# Mutating an antibody Fv against a polyhydroxyalkanoic acid system protein

The target is a polyhydroxyalkanoic acid system family protein from Candidatus Accumulibacter.

Target sequence: MSDIIIRRQHGKSLAEARASAEHMASELNEEFDLSYHWDGDVMRFKRPGVAGDLSVDDQQVALNIRLGFLLFALKPTIEREIHRFFDENFPS

Starting heavy and light chains, each numbered sequentially: VH: EVQLQQSGPELVKPGASVKISCKASGYTLKFDTMNWVKQSHGKNLEWIGLIYLSNGETRYNQKFKGKATLTVDKSSRTAYMELLSLTSEDSAVYYCARLNVLNIDNDVWGAGTTVTVSS VL: DIQMTQTTSSLSASLGDRVTISCRASQDVFLMLHWYQQKPDGTVNLLIFYISKLRSGVPSRFSGSGSGTDYSLTISNLEQEDIATYFCQQAFDEPATFGGGTKLEIK

A model of the two together, with the target as the first chain:
């Protein structure tokens, strides 16, 4: 079950979309200490109390984040920041 | 330094309800939660649920929905757990535990409240 | 529910020994793995959080480690005050769950 789900069409080549995903992941790591690695076309990331993945194909980028239940009160703040990074890296 | 004062032992009959309290000494922070934990036969620990002390929002272990109700009185810094329709399976020691979700290092447990359901 | 398994329910050791208590999670708990000590009088204290972070005030002879779904609490230089039952807990997925506990006794 995911607590934050963002799905967006990107309008980029796959290579450009993966580069944008890596840039966004770097920003998330700097702000939230969220380490990541690629598992094929899916990026996996985690920190204490957070797990997520980001998938990229020719047309879409999709982010799924699961928050530990103790982080429930912080969900609105986390979701706003993730949307901001998404908008910066995958403008609609 | 927060300390938790739990109400005293309860001896109750099957079918009754009991309400036990947990008072925090000192002020509480925005993301403080009061957790409740059941210990059966001095061994098994089960998480019952939590309540956010600032706003009264709750989360429950599905196993205890309908059995336990968590509330808080912010002015007295006291959390309550009510147990309904008691049976012998509810005989246990019940702990309250304060946890700040931003600072787990501050975890504090009360001394426990023994509930005995006698037939 | 995430099941937490402590297969050893009791341990006997001598003062000064190194003991290791094991805990296994049924799935990844995303670093939300904690260790609690329950003294014989019922007093419960957090020892270690996030697998390996020592709680402030806990003696350095306590340490935690883990890989995958397997976790360990190690007590070096066992002291009389370490007689207790030790529980692992995951706090990632609702409901939070505890291992069955490992009771440590001194020979």
């Amino acid at each position: 079950m995911s607590d934050i789900i963002i799905r967006r069409q990107h309008g980029k080549s796959l290579a450009e979309a993966r580069a944008s995903a890596e840039h966004m992941a770097s920003e998330l790591n700097e702000e939230f200490d969220l380490s990541y690695h690629w598992d094929g076309d899916v990026m996996r990331f985690k920190r204490p109390g957070v797990a997520g993945d980001l998938s990229v194909d020719d047309q879409q980028v999709a982010l799924n984040i699961r928050l530990g239940f103790l982080l429930f009160a912080l969900k609105p703040t986390i979701e706003r920041e993730i949307h901001r990074f998404f908008d910066e890296n995958f403008p609609s | 330094e927060v300390q938790l004062q739990q109400s005293g032992p309860e001896l109750v009959k099957p079918g009754a309800s009991v309400k036990i309290s947990c008072k925090a000494s000192g002020y509480t922070l925005k993301f403080d939660t009061m957790n409740w934990v059941k210990q059966s036969h001095g061994k098994n620990l089960e998480w019952i649920g939590l309540i956010y002390l600032s706003n009264g929002e709750t989360r429950y272990n599905q196993k205890f929905k309908g059995k336990a109700t968590l509330t808080v009185d912010k002015s007295s810094r006291t959390a309550y757990m009510e147990l309904l329709s008691l049976t012998s399976e509810d005989s246990a020691v019940y702990y309250c535990a304060r946890l700040n979700v931003l600072n787990i290092d501050n975890d504090v447990w009360g001394a426990g409240t023994t509930v005995t359901v006698s037939s | 529910d995430i099941q937490m398994t402590q297969t050893t329910s009791s341990l006997s050791a001598s003062l000064g020994d190194r003991v290791t208590i094991s805990c296994r999670a049924s799935q990844d708990v995303f670093l939300m793995l904690h260790w609690y000590q329950q003294k014989p009088d019922g007093t419960v204290n957090l020892l270690i959080f996030y697998i390996s972070k020592l709680r402030s005030g806990v003696p350095s002879r306590f340490s935690g480690s883990g890989s995958g779904t397997d976790y360990s609490l190690t007590i070096s230089n066992l002291e009389q005050e370490d007689i207790a039952t030790y529980f692992c807990q995951q706090a990632f997925d609702e409901p939070a769950t505890f291992g069955g506990g490992t009771k440590l006794e001194i020979k």

All structures and outcomes here are computed predictions, and none has been tested by experiment.

## Step 1: Light A91N

Binding after light A91N is predicted to be stronger, and the variant becomes the incumbent, the best design so far. In CDR-L3, alanine only grazes target F69 and L70, whereas asparagine rests against L70. Either its extra reach or its polar amide could be responsible.

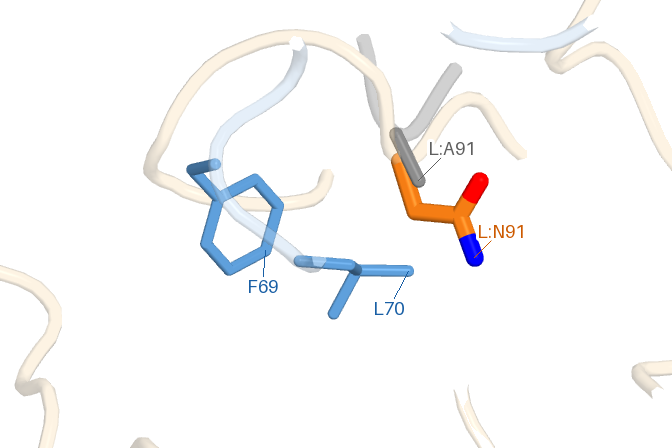
Light A91N beside target F69 and L70, with the old side chain in gray, the new one in orange and target residues in blue. Throughout, dashed lines are the polar contacts of just the one model drawn; a bond that most other predictions lack is treated as absent in the text.

## Step 2: Light N91S

The light N91S variant keeps its predicted affinity, and asparagine stays. Serine, like the original alanine, only brushes target F69 and L70. Since it still matches asparagine, packing against L70 is unlikely to explain the previous gain alone. A small polar side chain may be what suits this position.

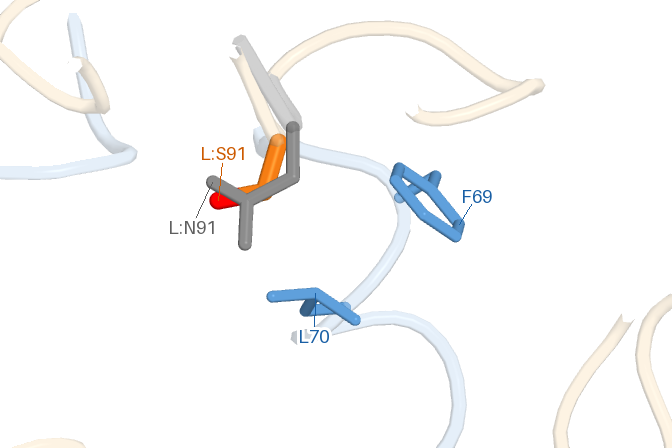
Light N91S with target F69 and L70.

## Step 3: Heavy R59V

Incorporating heavy R59V is expected to reduce affinity, so it is dropped. The CDR-H2 arginine has only a marginal contact with target F72, while valine sits against target F69 and A73. These added hydrophobic contacts do not explain the loss; arginine's length or charge may matter.

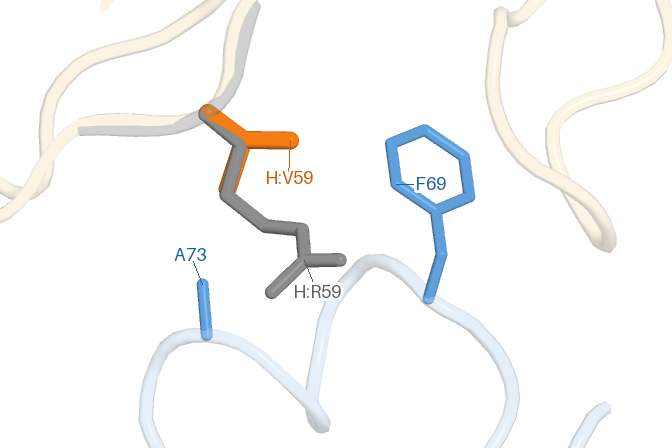
Heavy R59V near target F69 and A73, with the old binder laid onto the new pose.

## Step 4: Light M32L

The predicted effect of light M32L on affinity is detrimental, and methionine is retained. Both side chains at this CDR-L1 position lie against target P48 and G49, and the variant even adds a contact between heavy V101 and target L71. Flexible, unbranched methionine may follow the proline-glycine loop better than branched leucine.

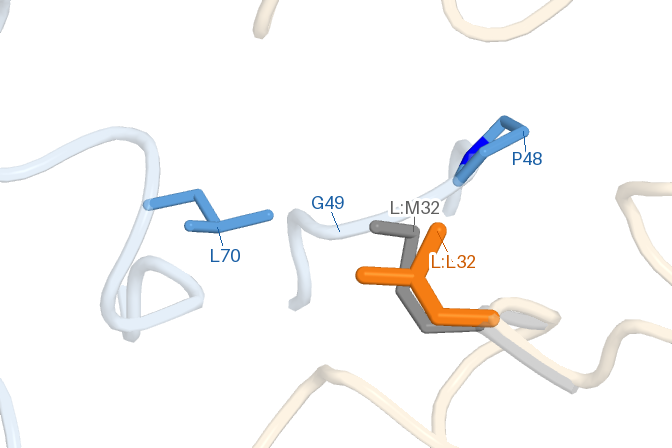
Light M32L with target P48, G49 and L70.

## Step 5: Light A96W

Next to the incumbent, the light A96W variant is predicted to bind far worse and is discarded. The CDR-L3 alanine tucks against target F69. With tryptophan, the complex cannot be modelled reliably, so there are no new contacts to interpret. Plausibly, an indole ring cannot fit where a methyl group already meets the target.

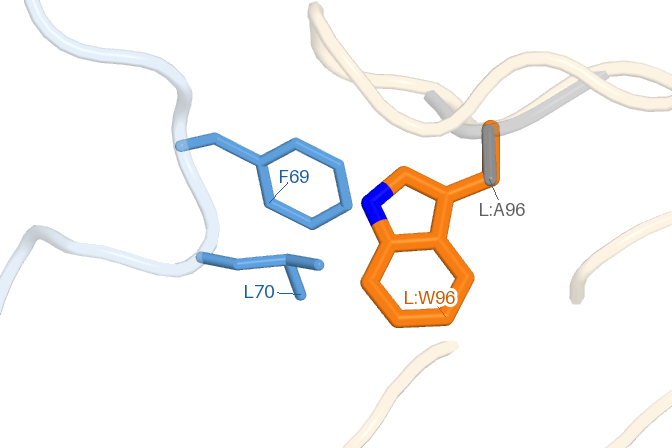
Light A96W near target F69 and L70, with the variant laid onto the earlier design's pose.

## Step 6: Heavy E57L

Modelled binding after heavy E57L is stronger, and the mutation joins light A91N in the incumbent. The CDR-H2 glutamate hardly reaches F72 and A73 on a target helix. Leucine packs against F72, and heavy L50 now does too. A nonpolar side chain probably suits this aromatic surface better than a carboxylate, which is costly to shield from water.

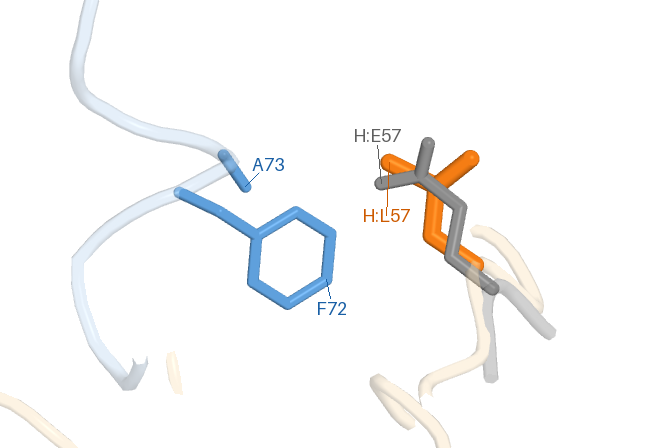
Heavy E57L with target F72 and A73.

## Step 7: Light F92W

The light F92W variant retains its computed affinity, leaving the incumbent unchanged. In CDR-L3, either aromatic residue covers target G49, R66, L67 and G68 and makes a backbone-to-backbone hydrogen bond with target F69. The larger ring is tolerated, although the salt bridge from light D93 to target R66 disappears.

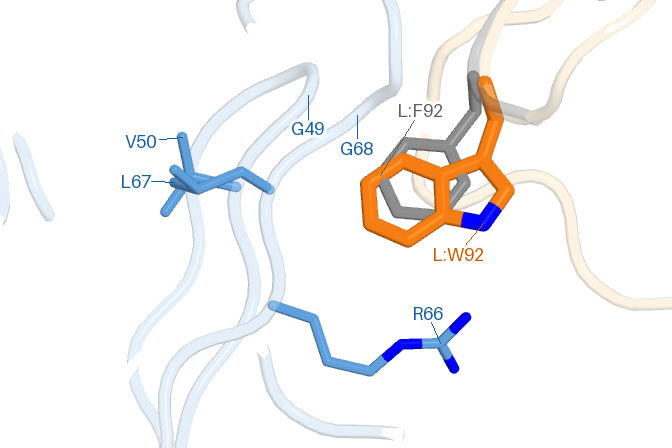
Light F92W with target G49, V50, R66, L67 and G68.

## Step 8: Heavy L102I

Incorporating heavy L102I is not expected to alter affinity, so leucine stays. This CDR-H3 leucine leans on target L74, whereas isoleucine only skims target L71 and L74. Loosening the contact has little effect, which suggests it contributes little.

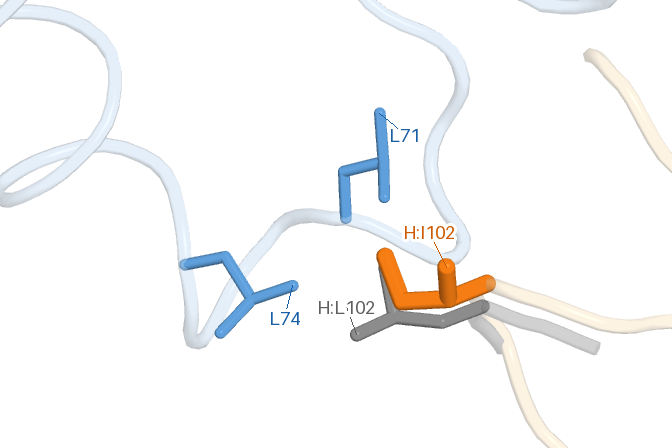
Heavy L102I with target L71 and L74.

## Step 9: Heavy V101M

The computed effect of heavy V101M on affinity is severely detrimental, and valine is kept. In CDR-H3, valine meets target L70, while methionine also reaches target L71 and L74. However, heavy L50 and Y52 lose their packing with target F72, and heavy L102 loses target L74. The longer side chain may push its neighbors off the helix, gaining contacts at their expense.

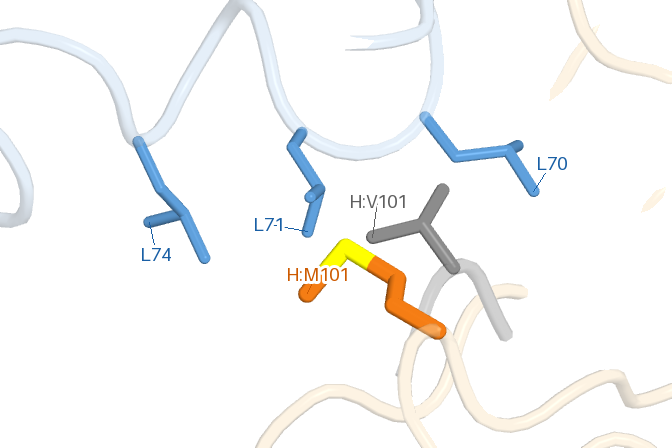
Heavy V101M with target L70, L71 and L74.

## Step 10: Light L31T

Compared with the incumbent, the light L31T variant is predicted to bind about equally well and is not carried forward. Both residues contact target P48 from CDR-L1. The smaller, more polar threonine apparently offers the proline enough surface.

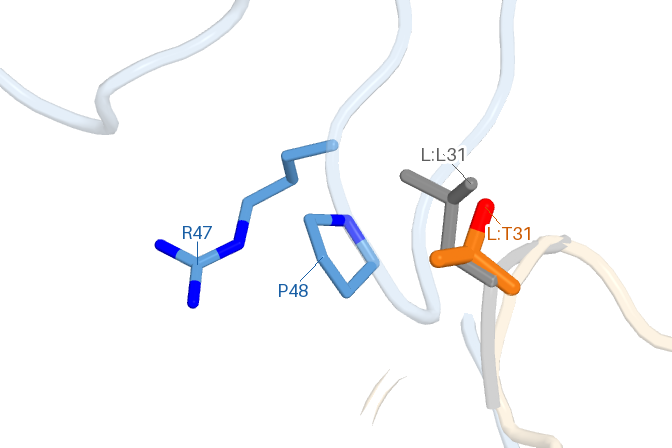
Light L31T with target R47 and P48.

## Step 11: Heavy R59G

Binding after heavy R59G is predicted to be weaker, so arginine remains. In the current incumbent, this arginine lies against target F72. Glycine makes no lasting target contact, and packing is also lost between heavy L50 and target F72 and between light A96 and target F69. With valine also worse, the position seems to favor a long or positively charged side chain.

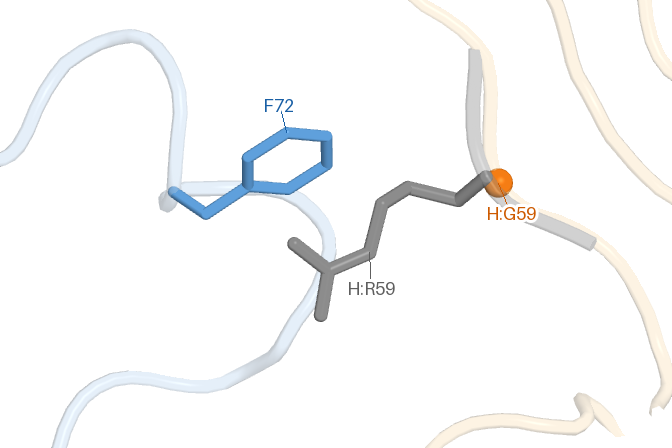
Heavy R59G with target F72.

## Step 12: Light D93G

The light D93G variant holds its modelled affinity, and the incumbent stands. The CDR-L3 aspartate forms a salt bridge with target R66; glycine gives this up and merely grazes target F69. As in step 7, the bridge looks dispensable, perhaps because water satisfies both charges nearly as well.

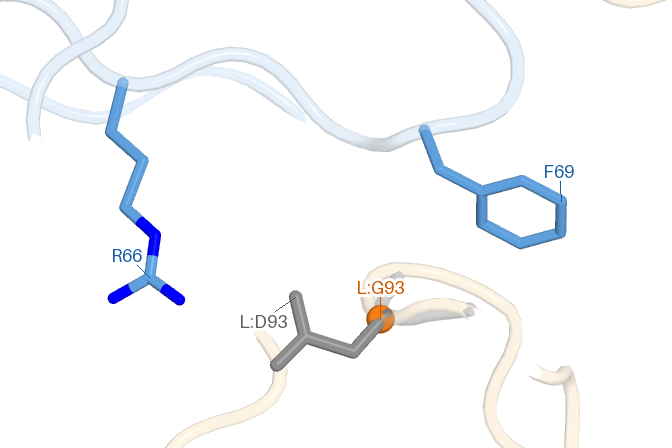
Light D93G with target R66 and F69.

## Step 13: Light F92S

Incorporating light F92S is expected to reduce affinity sharply, and it is rejected. Phenylalanine's packing on target G49, R66, L67 and G68 vanishes, as does its backbone hydrogen bond, leaving only a faint contact with target F69. Heavy L50 and Y52 also release target F72, and heavy L102 releases target L74. A new hydrogen bond from light Y50 to target R47 does not compensate. Since tryptophan is tolerated, a large ring here probably anchors the wider interface.

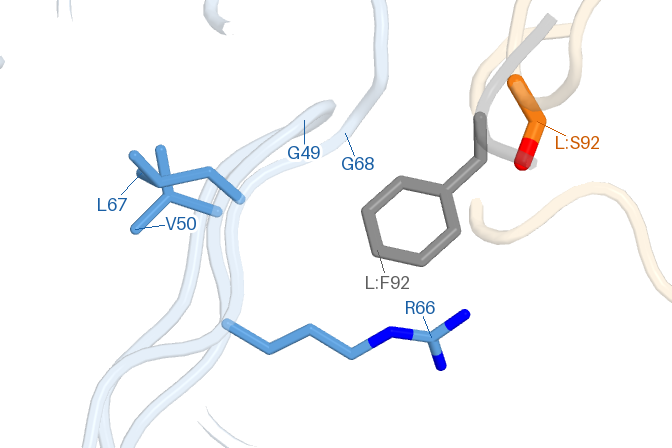
Light F92S with target G49, V50, R66, L67 and G68.

## Step 14: Heavy Y52F

No effect on affinity is expected from heavy Y52F, and tyrosine stays. Both CDR-H2 rings pack against target F72 and A73, but phenylalanine lacks the hydrogen bond to the backbone of target L70. Heavy L50 also loses contact with target F72. Neither lost interaction appears essential.

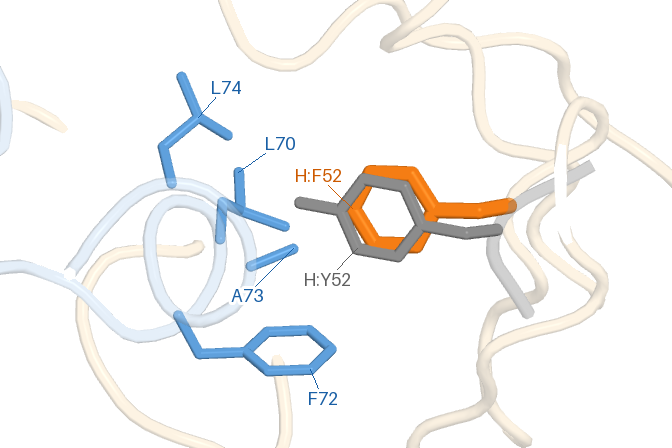
Heavy Y52F with target L70, F72, A73 and L74.

## Step 15: Light Y50W

Next to the incumbent, the light Y50W variant is modelled to bind about as well, so it is not adopted. Either CDR-L2 ring rests on target P48. Aromatic faces often pair well with proline, and the larger one picks up no additional partner.

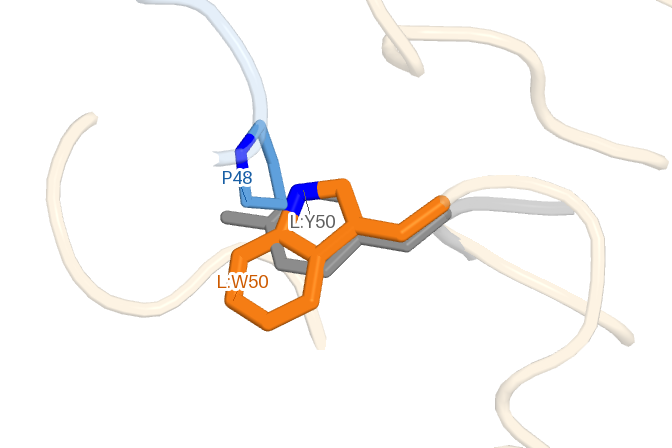
Light Y50W with target P48.

## Step 16: Light F30Y

Predicted binding after light F30Y is about the same, and the incumbent is unchanged. In CDR-L1, both residues pack against target A51 and form a backbone-to-backbone hydrogen bond with target G49. The added hydroxyl makes no new interaction with the target.

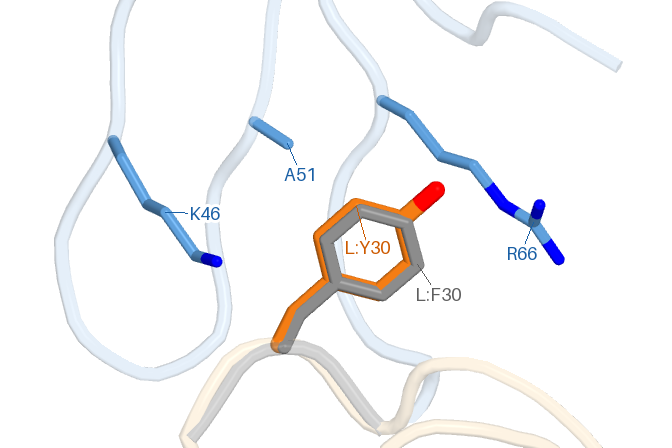
Light F30Y with target K46, A51 and R66.

## Step 17: Light F30V

The light F30V variant gains predicted affinity and becomes the incumbent. Valine preserves the hydrogen bond to target G49 and the contact with target A51, and adds packing against target K46, G49 and V50. A compact, branched side chain may let CDR-L1 settle closer to this strand and loop than either ring does. The gain comes despite losing the salt bridge between light D93 and target R66.

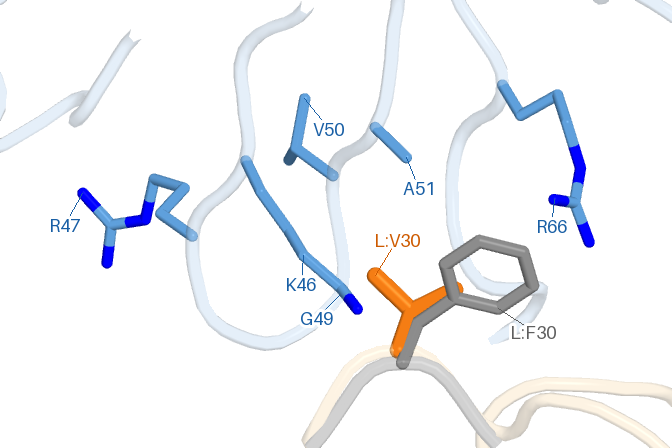
Light F30V with target K46, R47, G49, V50, A51 and R66.

## Step 18: Heavy L99I

Incorporating heavy L99I is predicted to leave affinity about unchanged, so leucine is kept. By now this CDR-H3 leucine scarcely reaches target L70, and isoleucine has no consistent target contact. Light V30 also loses its packing with target K46, which suggests that this contact alone does not account for valine's advantage.

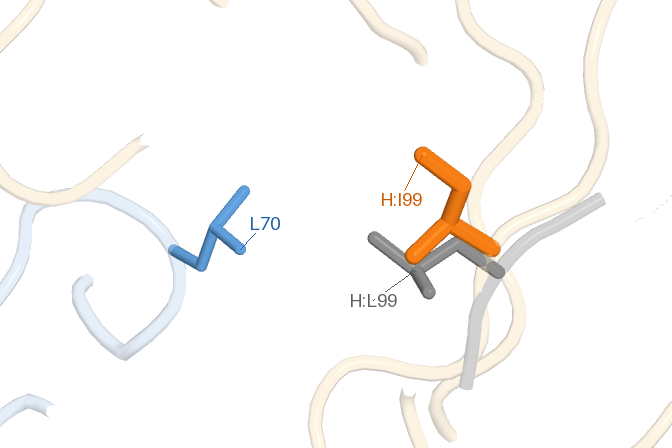
Heavy L99I with target L70.

## The resulting design

The best design combines light A91N, heavy E57L and light F30V. It is predicted to bind far better than the starting antibody, with moderate confidence in the modelled interface.

Final sequences: VH: EVQLQQSGPELVKPGASVKISCKASGYTLKFDTMNWVKQSHGKNLEWIGLIYLSNGLTRYNQKFKGKATLTVDKSSRTAYMELLSLTSEDSAVYYCARLNVLNIDNDVWGAGTTVTVSS VL: DIQMTQTTSSLSASLGDRVTISCRASQDVVLMLHWYQQKPDGTVNLLIFYISKLRSGVPSRFSGSGSGTDYSLTISNLEQEDIATYFCQQNFDEPATFGGGTKLEIK

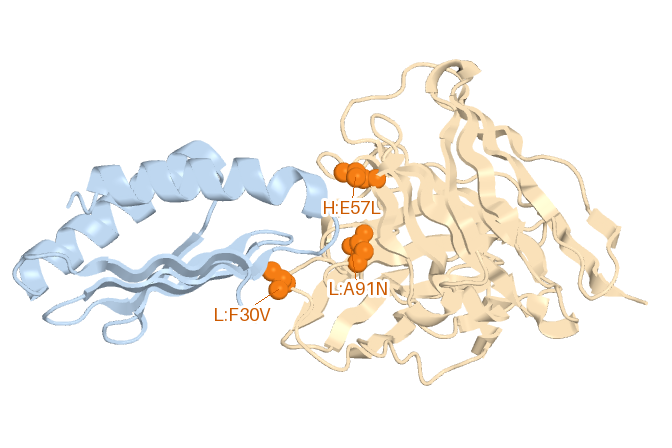
The whole final complex, with the target in pale blue, the binder in pale orange and side chains that differ from the start as orange spheres.

## What this target wants from a binder

Around target R66 to L70, the predictions favor a large aromatic residue at light 92, a small polar one at light 91, and compact side chains at light 96 and heavy 101.

Along target K46 to A51, they favor valine over a ring at light 30, with its backbone bonded to target G49, and methionine over leucine at light 32. Either tyrosine or tryptophan serves at light 50.

At the helix bearing target F72, they favor nonpolar leucine at heavy 57 and arginine at heavy 59, beside a ring at heavy 52 whose hydroxyl is optional. The salt bridge from light D93 also appears optional.

The changes most to avoid, by these predictions, are removing the ring at light 92 and adding bulk at light 96 or heavy 101. Shortening heavy 59 is also unfavorable. Extra contacts are no guarantee of better predicted binding, so each mutation needs to be judged by what happens across the whole interface.